User: The target is an ASCH domain-containing protein from vascular plants, possibly a single domain of it.

Target sequence: MADKKEVCLTMHQPWASLLVHGIKRIEGRSWSSSVRGRLWIHAAAKVPEPETIRELERFYTEVYAAQGIKDIKFPEFYPTSVLLGEKRKGCVNVVDCVKLEELVSREELPQSIRMEALSECCWLCEEPQKLVIPFQMRGWQGVYNLEKKIASAAVGGLKAVQGPGPVKFSGLGVSSKSPGKAIKNT

Starting minibinder: MIKFEDFLSIFDDDEMKKNFKNYLKEYEEELKKSKGSGGSKEKQLIIIRIFAKVLPKKKAQDDDDKQ

Co-folded model of the target and the binder:
Amino acid sequence: MADKKEVCLTMHQPWASLLVHGIKRIEGRSWSSSVRGRLWIHAAAKVPEPETIRELERFYTEVYAAQGIKDIKFPEFYPTSVLLGEKRKGCVNVVDCVKLEELVSREELPQSIRMEALSECCWLCEEPQKLVIPFQMRGWQGVYNLEKKIASAAVGGLKAVQGPGPVKFSGLGVSSKSPGKAIKNT
Amino acid sequence: MIKFEDFLSIFDDDEMKKNFKNYLKEYEEELKKSKGSGGSKEKQLIIIRIFAKVLPKKKAQDDDDKQ
Repeated sequence: MADKKEVCLTMHQPWASLLVHGIKRIEGRSWSSSVRGRLWIHAAAKVPEPETIRELERFYTEVYAAQGIKDIKFPEFYPTSVLLGEKRKGCVNVVDCVKLEELVSREELPQSIRMEALSECCWLCEEPQKLVIPFQMRGWQGVYNLEKKIASAAVGGLKAVQGPGPVKFSGLGVSSKSPGKAIKNT
Repeated sequence: MIKFEDFLSIFDDDEMKKNFKNYLKEYEEELKKSKGSGGSKEKQLIIIRIFAKVLPKKKAQDDDDKQ
């Protein structure tokens, strides 16, 4: 019953791997998206500078320290491939897209979550999964459709990932998706 | 366009807010130069770098230091 559209986002490393490993829980963009549900993550071919990796790993160390979690494990490497465009893919479940101020102004939210609100539009991501089966694939700009053959094969290769601090945004009251206000007129 | 003042709400501590503002001034030119909209991740890196300086944990630590 996979009649849902399978969409993909290409992200630079180290952000891509951090997201599919569940270390990064919010993806920041300058625009909102209507994407909800499974979002496939393709790692761009650009090789991240070692300094960028160090800065992000340090940042997430502080994010988790703010919630009392120490000694988090980062990915062993951040795969990229310019020639094939294929990266280790994974997916996350996008549960909502909210504005930065909706996160940072809410005192009841953990500081660690608010620290991840780094762009105007915050895509709230849960249930990271990573792919154990490599797929050769190019990346594209924006959110794009995966071919159904690729998506079907990739789903069979997913493995759940438990990040160091799993979050259910609905349990925090952040998912401000207008609760199905099927107002009678619709 | 990220409004950098929005990040101040993350901190409960007035000292951290003051330090964050001071570091924003240090990176002011880099933030202005990233006017290309493709620089969104570059702006995030600058903010992340400022967080690393403001938060109470030591940034320049050696692992063998505790040892």

What is the site like?

Advisor: It is largely helical. The target's W15, F59, L100, V104, M115 and L118 offer hydrophobic surface, alongside acidic E27, E55 and E120. The binder meets it with its N-terminal loop and helices 1 and 3. All structures and outcomes here are computed, not measured. Each variant is compared with the reference, the best design so far.

User: How do the binder substitutions I10Y, L45I, R49H and K59M affect binding?

Advisor: Predicted binding suffers greatly, and no reliable pose emerges. In the reference, R49 forms a salt bridge with target E55, which mostly neutral histidine would struggle to keep. I10 and L45 also make hydrophobic contacts, so the cause is uncertain.

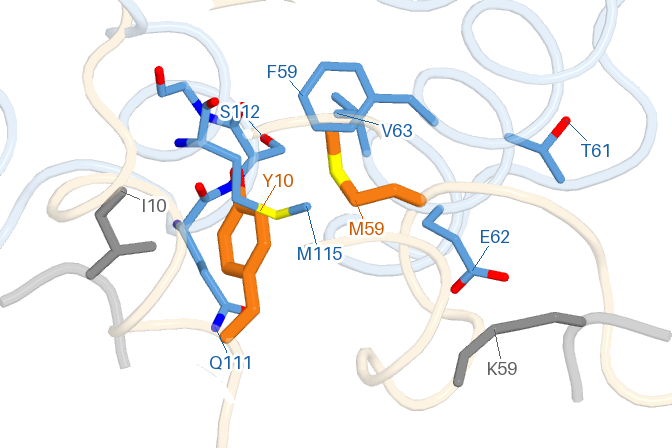
I10Y and K59M overlaid on the reference pose near target E62 and M115, with old side chains gray, new ones orange and target residues blue. Here and below, any dashes link polar atoms that lie close in one sampled model; the description keeps to bonds found in a majority of the models.

User: If we make F11R and R49A, do we lose affinity?

Advisor: Yes, predicted affinity falls steeply, with no dependable pose. Alanine cannot pair with target E55, though putting a charge in place of F11, which only grazes target Q111, may also hurt.

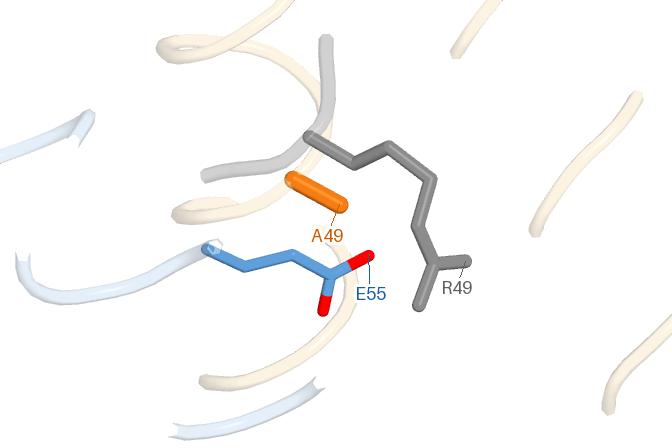
R49A overlaid on the reference pose beside target E55.

User: Are S9M and I10Y likely to be harmful?

Advisor: Yes, the prediction is worse. Y10 keeps isoleucine's packing and adds hydrogen bonds to target Q111 and R114. But M9 trades a backbone hydrogen bond with R114 for packing against target V104, and binder F7 loses target L100. The bulkier pair may shift helix 1.

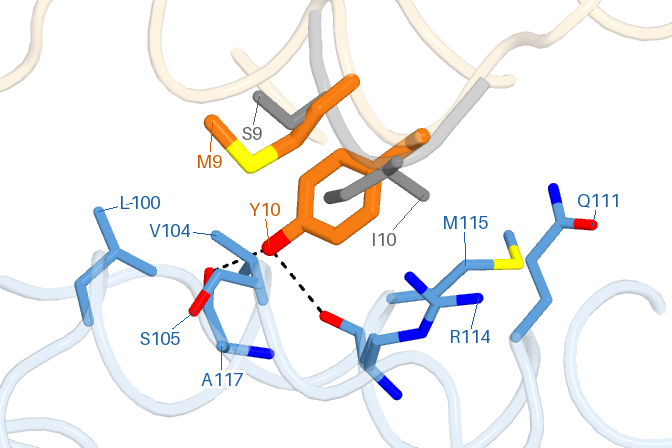
I10Y and S9M near target V104, Q111 and R114.

User: Do M1Q and Q44K strengthen or weaken the complex?

Advisor: They are predicted to weaken it severely, leaving its pose uncertain. M1 binds target E120 through backbone, which glutamine retains. Q44 hydrogen-bonds to target S119 and the G28 backbone, and lysine may be unable to mimic that amide.

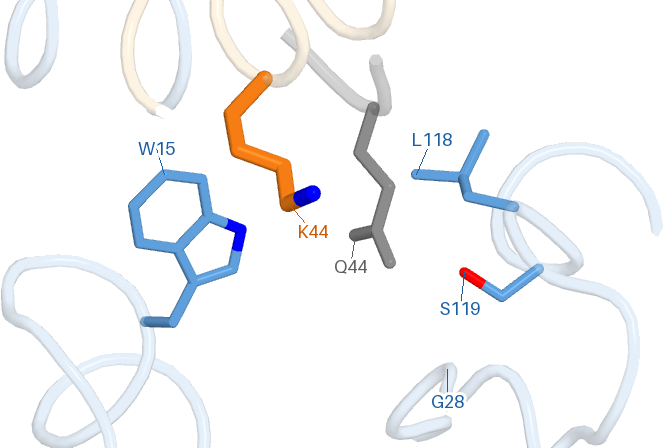
Q44K overlaid on the reference pose near target G28 and S119.

User: What is the effect of I2V, F7D, F11L and K59R?

Advisor: Modelled binding suffers badly, without a trustworthy pose. F7 rests against target L100, A117 and L118, an unwelcoming place for aspartate. Valine may also shorten I2's reach to target S119 and E120.

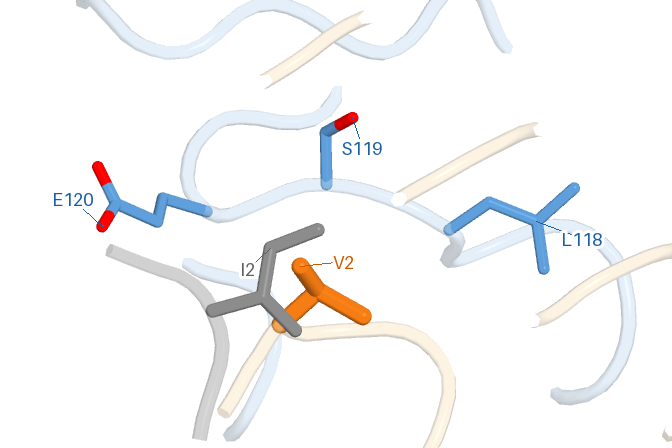
I2V overlaid on the reference pose near target S119 and E120.

User: Do K3N and S9T cost affinity?

Advisor: No, we gain predicted affinity, and this becomes the reference. T9 keeps the backbone hydrogen bond to target R114 and adds a bond to the target's V104 backbone. Its small, branched side chain may position the hydroxyl well. Position 3 makes no lasting contact either way, but could contribute indirectly.

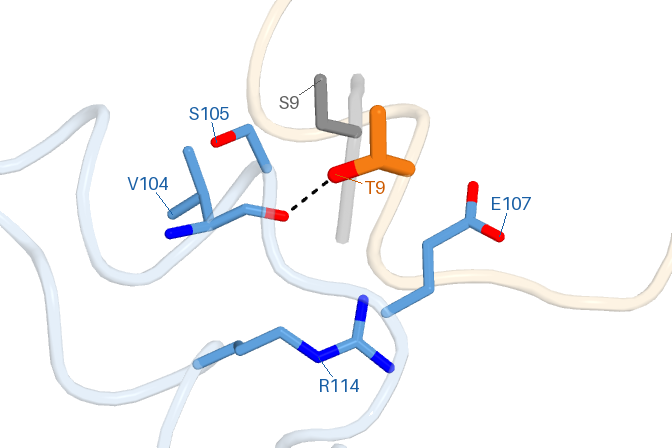
S9T near target V104 and R114.

User: Would F7R, I48Y, L55E and K59Q be harmful?

Advisor: Yes, very harmful in the prediction, with no reliable pose. Arginine puts a charge on F7's hydrophobic patch, tyrosine may crowd I48's place against target L56, F59 and L118, and glutamate at 55 could repel target E62.

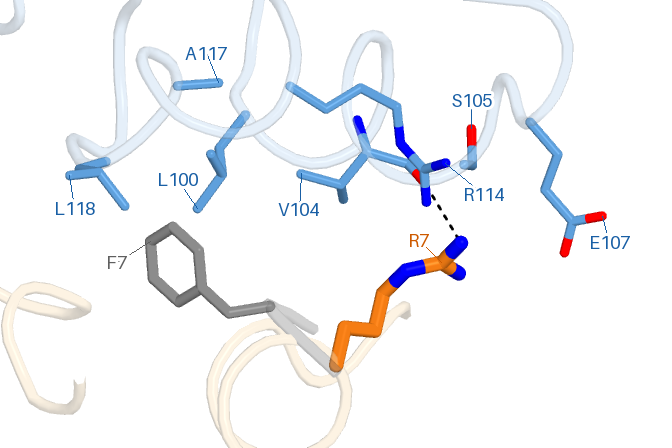
F7R near target L100, V104 and L118.

User: Is the complex stronger or weaker with D6R and I47E?

Advisor: Much weaker, as modelled, and its geometry is unresolved. D6 lies against target V104 and I47 against target L118. Long charged side chains plausibly suit neither nonpolar neighbour.

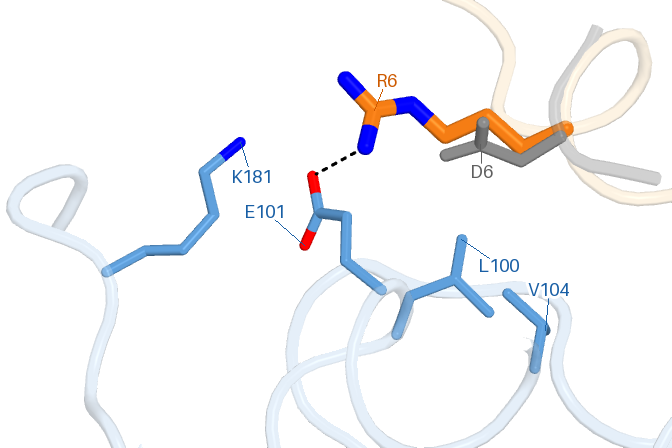
D6R near target L100, E101 and V104.

User: How does binding respond to F11L and S40P?

Advisor: It is predicted to suffer. Proline lacks the hydroxyl of S40, and the hydrogen bond to target S119 disappears. L11 loses a faint contact with target Q111, and binder I2 stops packing against target E120.

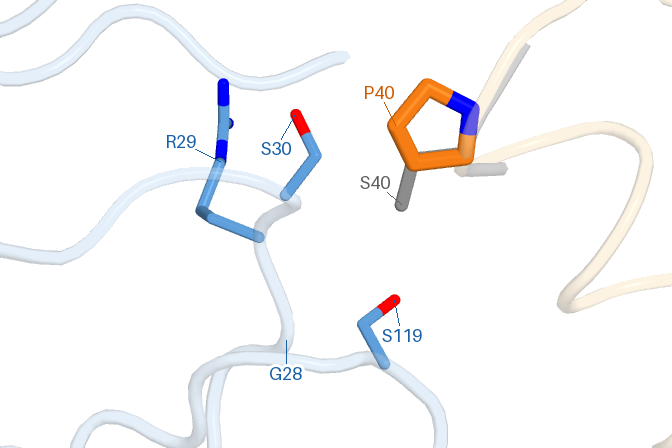
S40P near target S30 and S119.

User: Do we lose affinity with I2V and A52L?

Advisor: Yes, expected affinity drops sharply, and no convincing pose remains. Valine trims I2, which contacts target L100, S119 and E120, while leucine adds bulk where A52 just brushes target R58. These contacts do not settle the cause.

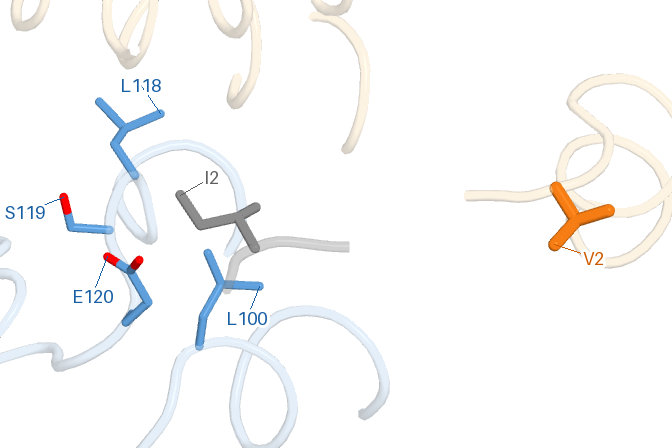
I2V overlaid on the reference pose near target L100 and E120.

User: Are F7Y and K41R likely to hurt?

Advisor: No, they are predicted to help, and both enter the reference. Y7 keeps an aromatic ring against target L100 and V104, giving up packing on A117 and L118 but hydrogen-bonding to the A117 backbone. R41, like lysine, lies against target W15 and pairs with E27. The new hydrogen bond may explain the gain, though neither substitution is isolated and helix 3 loses some packing.

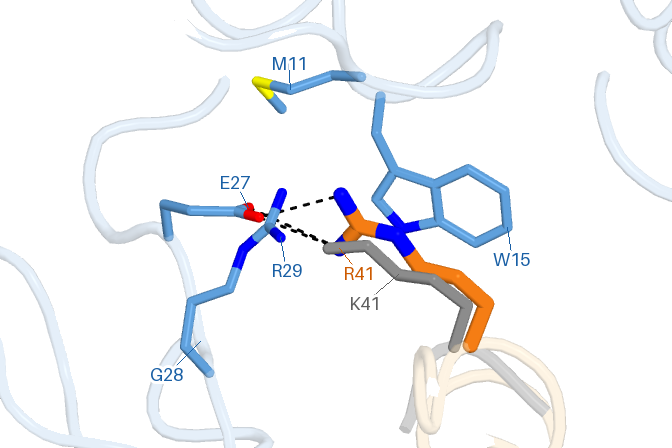
K41R near target W15, E27 and R29.

User: Do T9Y, R41E, Q44N and I48F tighten or loosen the complex?

Advisor: They loosen it greatly in the prediction, with no dependable pose. Glutamate at 41 would repel target E27, and asparagine may fall short of the target's G28 backbone. The new rings could also crowd positions 9 and 48.

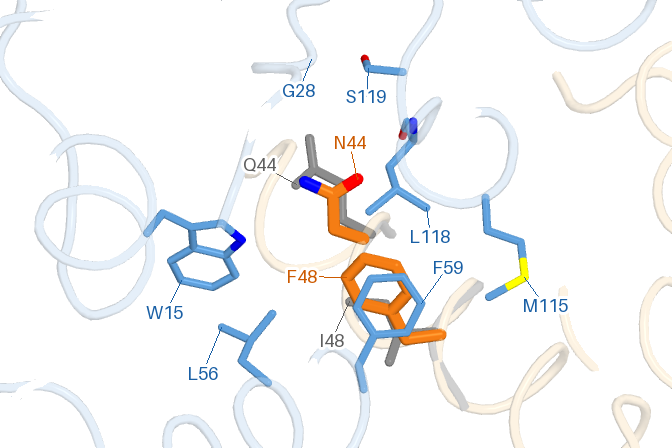
I48F and Q44N overlaid on the reference pose near target G28, F59 and L118.

User: Characterise the effect of Y7E, I10V, R41K and I48K.

Advisor: Computed binding suffers heavily, and the pose is undetermined. Lysine at 41 already served in earlier references. Likelier causes are the charges replacing Y7, against target L100 and V104, and I48, against target F59 and L118. Valine may also thin the packing at 10.

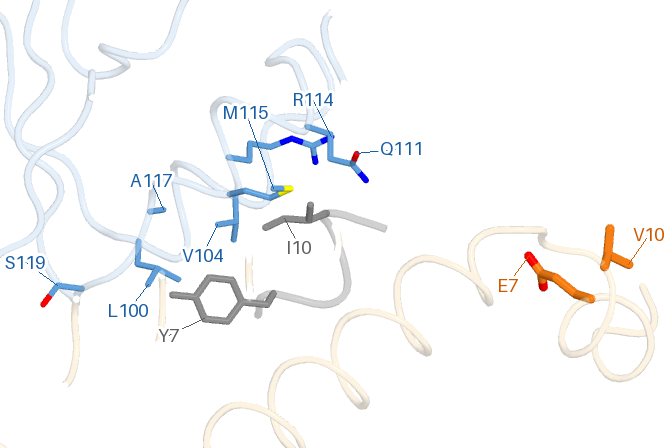
I10V and Y7E overlaid on the reference pose near target V104 and M115.

User: With R41E, L45A, R49L and F51L, does affinity fall?

Advisor: Yes, predicted affinity plunges, leaving no credible pose. The salt bridges to target E27 and E55 both lose their positive partners. Smaller side chains at 45 and 51 would also cover less of target W15 and M115.

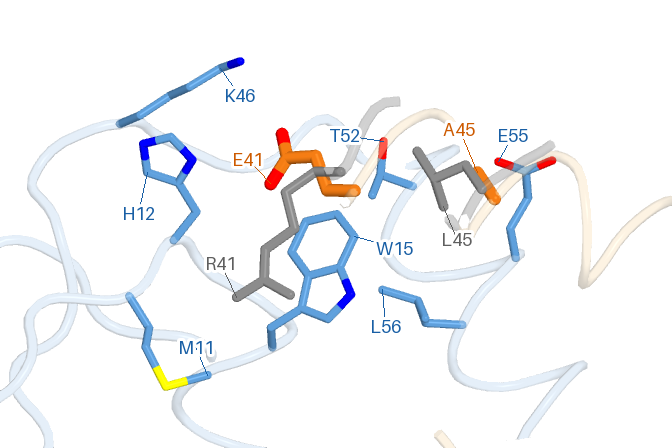
R41E and L45A overlaid on the reference pose near target W15 and T52.

User: Should we expect harm from M1Q and L45R?

Advisor: No, the prediction is roughly neutral, and the reference stays. R45 preserves leucine's packing against target W15 and T52, adding a hydrogen bond to T52 and a salt bridge to E55. Q1 loses the backbone hydrogen bond to target E120, so the effects may cancel.

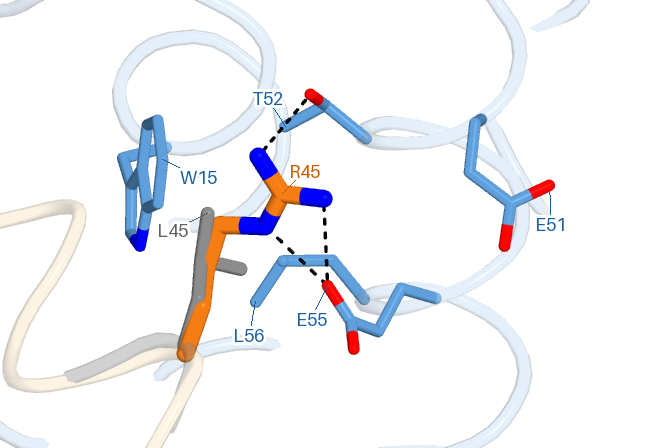
L45R near target W15, T52 and E55.

User: Do I10E and F11N strengthen or weaken the complex?

Advisor: They weaken it greatly, as modelled. I10 sits against target V104, Q111, R114 and M115, whereas neither new residue holds a contact. Binder D6 and Y7 find new partners and the N-terminus leaves target E120, suggesting that the binder slips without this hydrophobic anchor.

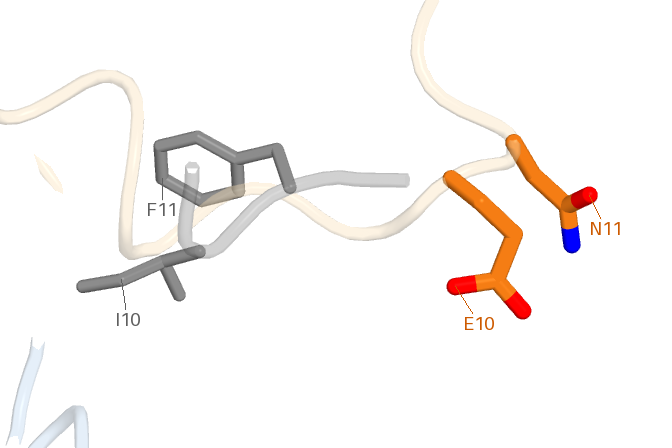
I10E and F11N, with the old binder overlaid on the new pose and no target residue near enough to draw.

User: What do D6A, L45R, P56A and K59R do to binding?

Advisor: Predicted binding improves, and all four are kept. A6 removes a negative charge beside target E101. R45 again engages target T52 and E55, this time with binder M1 still bonded to target E120. R59 forms a salt bridge with target E62, where lysine had no stable contact. A56 touches the target only lightly, but may regularise helix 3, whose I48 and F51 regain packing. The credit cannot be divided.

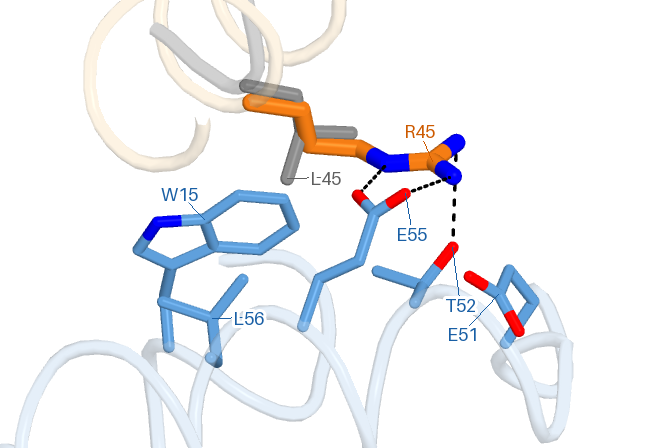
L45R near target W15, T52 and E55.

User: Which design is best overall?

Advisor: That last variant, carrying K3N, D6A, F7Y, S9T, K41R, L45R, P56A and K59R. It is predicted to bind far better than the start, with a confidently modelled interface.

Final sequence: MINFEAYLTIFDDDEMKKNFKNYLKEYEEELKKSKGSGGSREKQRIIIRIFAKVLAKKRAQDDDDKQ

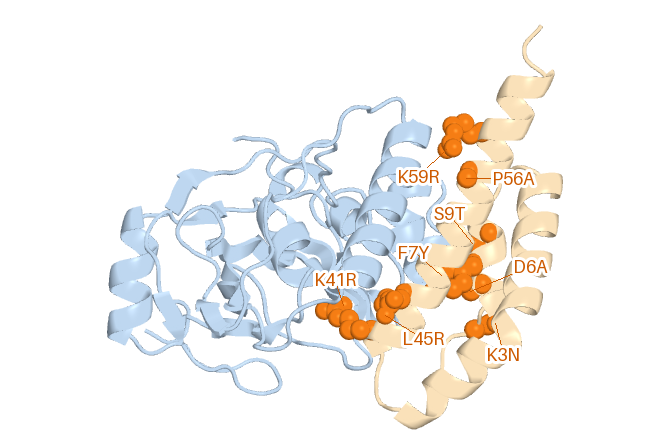
The final complex, with the target pale blue, the binder pale orange and side chains that differ from the start as orange spheres.

User: What does this target want from a binder?

Advisor: The predictions favour a hydrophobic centre: an aromatic at binder position 7 against target L100 and V104, isoleucine at 10 against V104 and M115, and nonpolar I47, I48, F51 and L55 over the target's F59, M115 and L118.

Around it, they favour hydrogen bonds from binder T9 to target V104 and R114, from Q44 to target G28 and S119, and from the binder's N-terminal backbone to target E120. Long positive side chains suit binder positions 41, 45, 49 and 59, which face target E27, E55 and E62, while alanine suits position 6.

They disfavour charges at 7, 10, 47 and 48, bulk at 9, glutamate at 41, and replacing I2, Q44 or R49. Because substitutions always come in groups, each of these preferences is an inference.